The target is the sulfur carrier protein TusA from Actinobacillus pleuropneumoniae serotype 5b.

Target sequence: MTDIKIDQTLDTLGLRCPEPVMLTRKTIRNMAEGEVLLIVADDPATTRDISSFCEFMDHQLLNSETENTPYRYWVKKGL

Starting antibody Fv, with heavy (HC) and light (LC) chains each numbered sequentially: VH: QVQLVQSGAEVKKPGASVKVSCKAFGYTFTGNNMHWVRQAPGQGLEWVGWIIPNFGTTNYAQKFQGRVTMTRDTSISTAYMELSRLRSDDTAVYYCARTNVIIFTLDIWGQGTMVTVSS VL: DIQMTQSPSSVSASVGDRVTIACRASESFSGFLNWYQQRPGKAPQLLIYAVSNLQSGVPSRFSGSGSGTDFTLTINSLQPEDFATYYCQQRYSSPVTFGGGTKLEIK

Backbone model:
């Protein structure tokens, strides 16, 4: 799973709700369909908020690593 | 080829402000966070904060909250750090450094800008 | 905040020696402990990332190890260019914190 190609990155370490998800939305808006964003965070709220965002916006959460900080989320922009 | 080039040395009096610039070359400026780290003479590295150039969003070390302002001009690929109400213990070399978010490092550093605060 | 304590603060050694530098964290964490080398008058340079991974171009005589709160940088068979100051850094959580540094001097 570490072979996921990453097209853009967003490092939100130190930011708190709602900023990580708001910046995720803004970043993905300008990406091409099928591109992958790696998001990094240390706000526990992101474990729910990123997953919910992907479901709502029809993006694909390819993988997440949330056992320990920094949390990492690989999000593919929806079809 | 990838590099960060900072503005020249500054000499300031206590109570003044200083604004240091950091121009990025050889990569997409808006793609990576920019950190500022300082080093007083003979001392270790001290993190000041970071900026997300694409959005202007900042995160500052608590020690500097209220005295530091980080900005950028994306049209010229340049980040700025302004430190106000200077005191003698702000004398340091100030570095900008680019995040590599894949490996969570500061992989490219500017050459440093000496800021001297003396009365 | 995670505080990073390095020891020793300085060490004298000869070319060819093996040197070990310690970095201790105030809290247990995993994964994102980095080491930087700073030669006199120069900016720091990334040496090791994520505890044990050598940055591109770093000689194999450098190695990193550790877990929990205790981390180590080892230099086997010191070379003249290795006399510098070394800093550990955690990137586990904000704020970013560095160790106090270890100055490696020629004996």

All structures and binding effects here are model predictions, so experiments might show something different.

Step 1. Is the HC T57R variant predicted to bind the target worse?

Result: Yes, far worse. In CDR-H2, HC T57 rests against target L15 and L23. With arginine, the antibody has no reliable modelled placement, perhaps because a long, charged side chain suits these leucines poorly. The starting design remains the template, the best design so far on which each replacement is made.

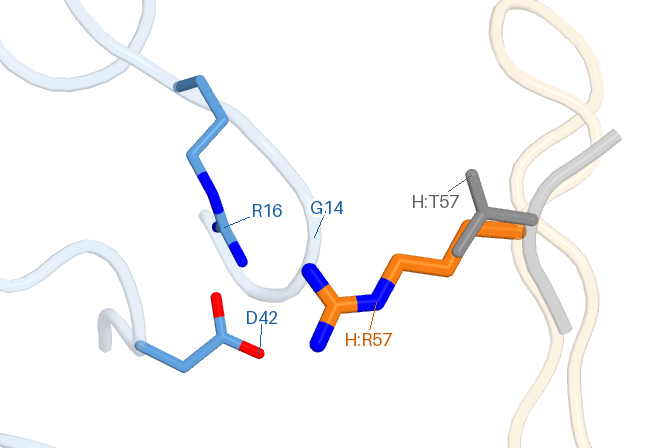
HC T57R near target G14, R16 and D42, with the old binder overlaid on the new pose, the old side chain gray, the new one orange and target residues blue. The close-ups each come from a single predicted structure, whose polar contacts are dashed; the description keeps to bonds found in a majority of the models.

Step 2. Does HC I102E weaken or strengthen the predicted grip on the target?

Result: It weakens it greatly. HC I102 in CDR-H3 lies against target I6, which glutamate only grazes, and neighbouring HC V101 loses target V40. A charge is probably unwelcome beside this nonpolar patch. The template stays.

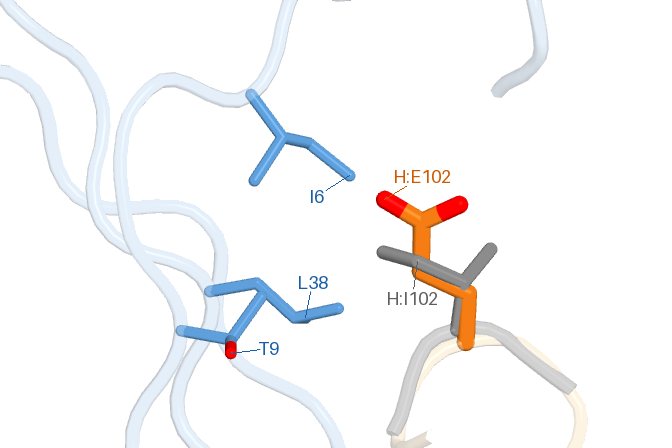
HC I102E with target I6, T9 and L38.

Step 3. What does LC Y92S do to predicted affinity?

Result: It raises it. The backbone of LC Y92 in CDR-L3 hydrogen-bonds to target T69, whereas serine only brushes target L13, T69 and P70. LC S30 gains a hydrogen bond to the target T69 backbone, although HC I102 loses target I6. The smaller side chain may let the light-chain loops settle better. LC Y92S enters the template.

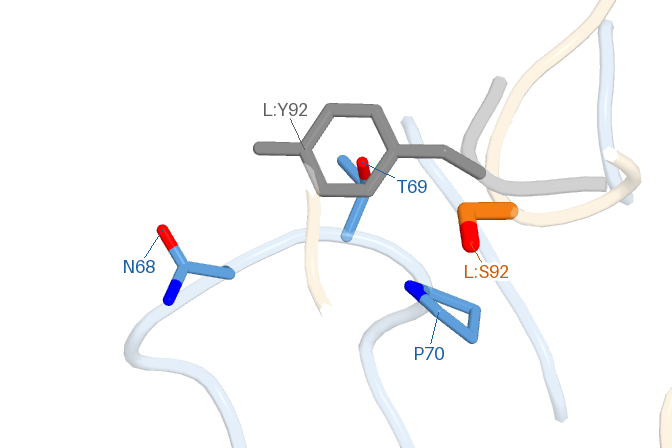
LC Y92S with target N68, T69 and P70.

Step 4. Is the variant with LC S30N and LC S92Y expected to bind worse?

Result: Yes, much worse. Tyrosine lies along target N68, T69 and P70 and hydrogen-bonds to T69. In CDR-L1, however, LC N30 lacks serine's bond to the target T69 backbone, and LC F32 loses target R72. The tyrosine's added contacts evidently do not compensate, though this step cannot separate the two replacements. Neither is kept.

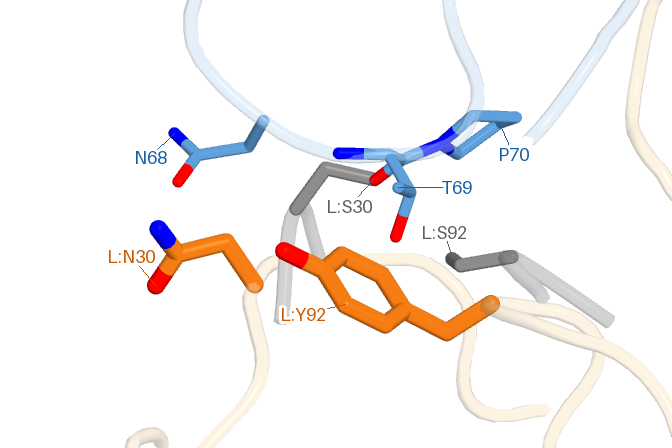
LC S30N and LC S92Y with target N68, T69 and P70.

Step 5. Does HC T99N loosen or tighten the modelled grip?

Result: It tightens it slightly. HC T99 in CDR-H3 hardly reaches target D11, while asparagine hydrogen-bonds to it. An amide is a good donor for a carboxylate, which plausibly explains the gain, even though HC N33 stops packing against target D11. HC T99N joins the template.

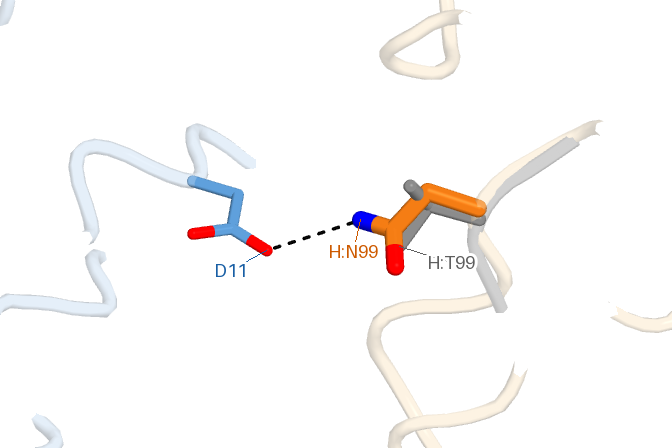
HC T99N with target D11.

Step 6. What does LC F32Y do to computed affinity?

Result: It leaves it about the same. LC F32 in CDR-L1 sits against target P70 and R72. Tyrosine keeps the proline contact and hydrogen-bonds to the arginine. That bond may be offset as HC N59 loses target G14 and LC S94 loses target L13. The template is unchanged.

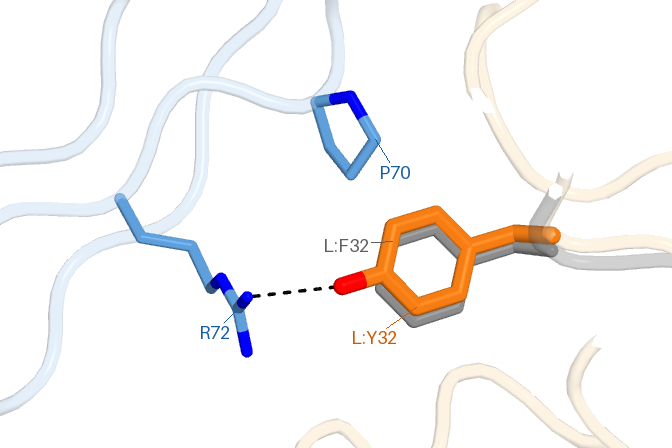
LC F32Y with target P70 and R72.

Step 7. On the current template, is the HC T57R variant predicted to bind worse?

Result: Yes, far worse again. Threonine's fit against target L15 and L23 gives way to a complex that cannot be placed with confidence. The replacements adopted since step 1 do not rescue arginine, so HC T57 stays.

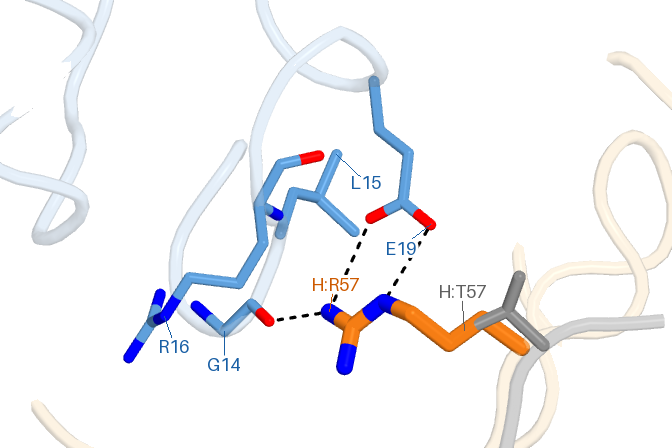
HC T57R near target G14, L15, R16 and E19, with the old binder overlaid on the new pose.

Step 8. Does HC F104V weaken or strengthen the predicted grip?

Result: Neither, it is essentially unchanged. HC F104 in CDR-H3 contacts target V40, P70 and R72, while valine makes no lasting contact. Gains elsewhere may compensate: HC V101 meets target L38, HC I102 regains target I6, and LC S92 bonds to the target T69 backbone. Valine is not adopted.

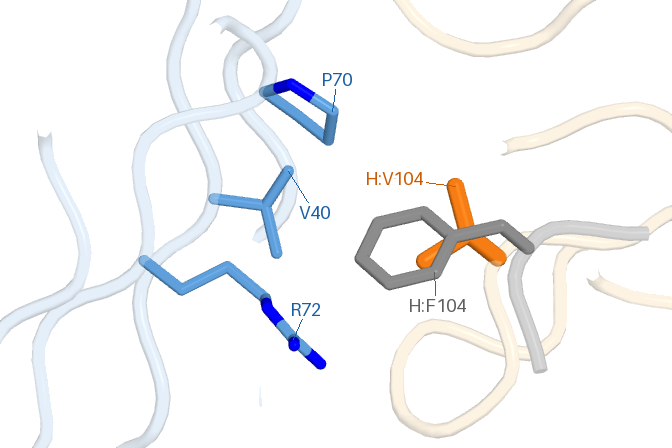
HC F104V with target V40, P70 and R72.

Step 9. How does LC S92F affect predicted affinity?

Result: It lowers it. In the current template, the LC S92 backbone hydrogen-bonds to target T69. Phenylalanine keeps that bond and adds packing against target N68 and T69, but HC F55, T57 and N59 lose target T27, L23 and G14, respectively. Bulk here may shift the heavy chain's seating. Serine stays.

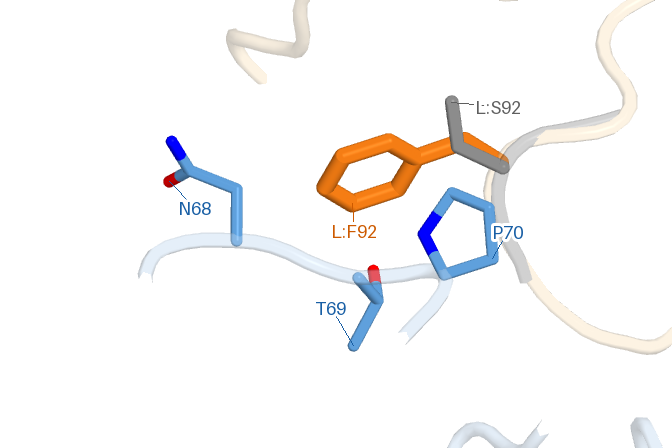
LC S92F with target N68, T69 and P70.

Step 10. Is the variant with HC M34I and LC F32D expected to bind worse?

Result: Yes, worse. HC position 34 in CDR-H1 has no stable target contact with either side chain. LC D32 still touches target P70 and trades packing against target R72 for a salt bridge. CDR-H3 gains contacts with target T9, but HC V101 loses target D11 and V40, and HC F104 loses target P70. Either replacement could be responsible, and the template takes neither.

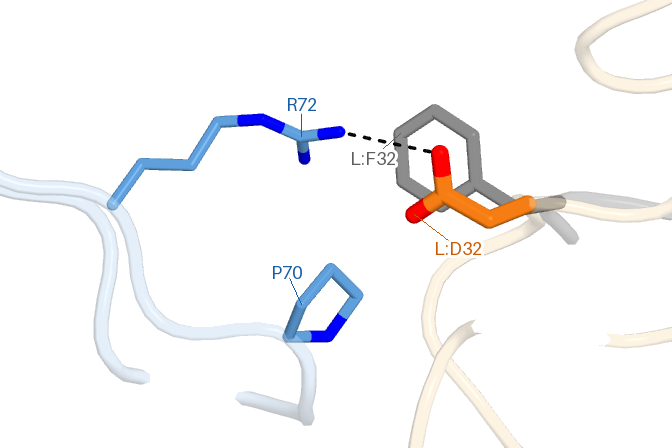
LC F32D with target P70 and R72.

Step 11. Does LC S92Y alone loosen or tighten the modelled grip?

Result: It loosens it. Tyrosine retains serine's backbone bond and adds packing against target N68 and T69, but LC S30 loses its bond to the target T69 backbone. HC V101 also loses target V40, and HC F104 loses target R72. Together with steps 3 and 9, this suggests that a ring here costs more elsewhere than it gains locally. The template keeps serine.

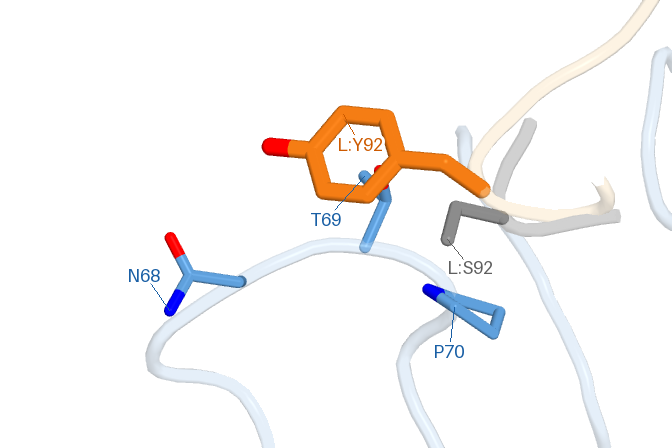
LC S92Y with target N68, T69 and P70.

Step 12. What does HC T58A do to computed affinity?

Result: It lowers it sharply. Both side chains at this CDR-H2 position only skim target L15, so direct contacts do not explain the drop. Nearby contacts rearrange, with HC W50, F55 and T57 losing target L15, T27 and L23, respectively. Threonine may support the loop's shape, and it is retained.

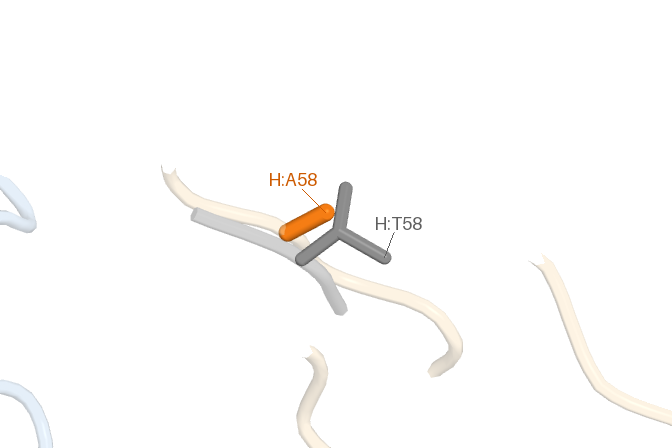
HC T58A, with no target residue close enough to be drawn.

Step 13. Is the variant with HC I52T and LC S94Y predicted to bind worse?

Result: Yes, far worse. HC I52 in CDR-H2 lightly touches target L10, D11 and L23. LC S94 in CDR-L3 rests on target L13 and bonds through its backbone to target D42. The variant's placement is too uncertain to assign contacts. Lost nonpolar surface or crowding by tyrosine could each contribute, and neither replacement is kept.

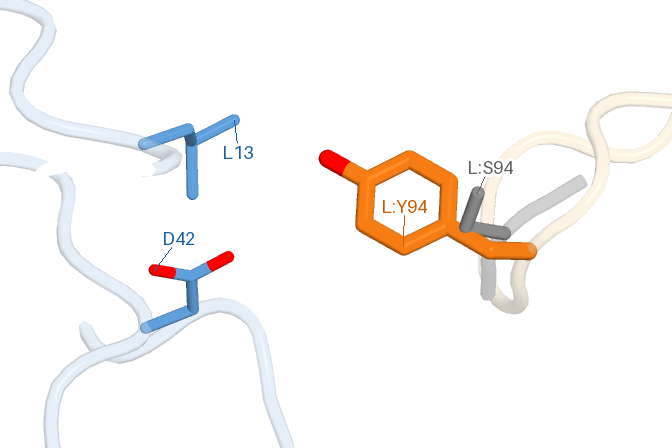
LC S94Y near target L13 and D42, with the old binder overlaid on the new pose.

Step 14. Do HC F104L and LC F32D together weaken or strengthen the predicted grip?

Result: They strengthen it. Both phenylalanines contact target P70 and R72. HC L104 keeps target V40 and P70, adds L13 and leaves R72, while LC D32 keeps target P70 and forms a salt bridge with R72. HC I102 regains target I6, and LC S92 adds hydrogen bonds to target T69. Since LC F32D fares worse alongside HC M34I, leucine may complement the aspartate, but neither is tested alone. Both enter the template.

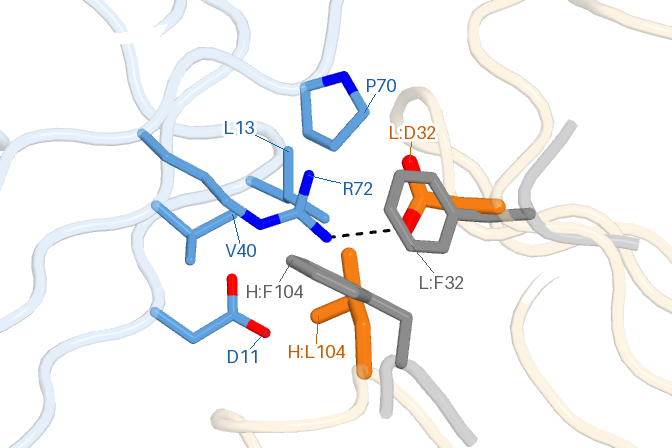
HC F104L and LC F32D with target D11, L13, V40, P70 and R72.

The best design overall carries HC T99N, HC F104L, LC F32D and LC Y92S, and is predicted to bind far better than the start, with a confidently modelled interface.

Final sequence: VH: QVQLVQSGAEVKKPGASVKVSCKAFGYTFTGNNMHWVRQAPGQGLEWVGWIIPNFGTTNYAQKFQGRVTMTRDTSISTAYMELSRLRSDDTAVYYCARNNVIILTLDIWGQGTMVTVSS VL: DIQMTQSPSSVSASVGDRVTIACRASESFSGDLNWYQQRPGKAPQLLIYAVSNLQSGVPSRFSGSGSGTDFTLTINSLQPEDFATYYCQQRSSSPVTFGGGTKLEIK

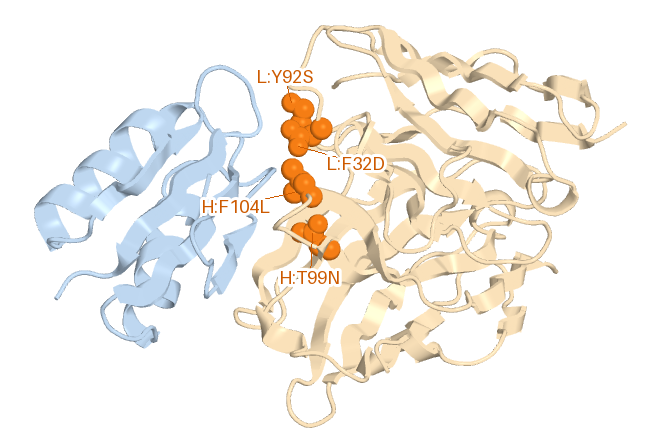
The whole final complex, with the target pale blue, the binder pale orange and side chains that differ from the start as orange spheres.

Against TusA, the predictions favor nonpolar packing in two areas. HC W50, F55 and T57 cover target L15 and the helix bearing L23, K26 and T27, while aliphatic HC V101, I102 and L104 cover target I6, T9, L13, V40 and P70. They also favor matched polar partners: the HC N99 amide and positive LC R91 for target D11, small hydroxyl-bearing LC S30 and S92 for target T69, and, alongside HC L104, acidic LC D32 for target R72.

They disfavor arginine at HC 57, glutamate at HC 102, alanine at HC 58, aromatic rings at LC 92, and HC I52T paired with LC S94Y. A new contact appears most useful when the rest of the interface stays seated.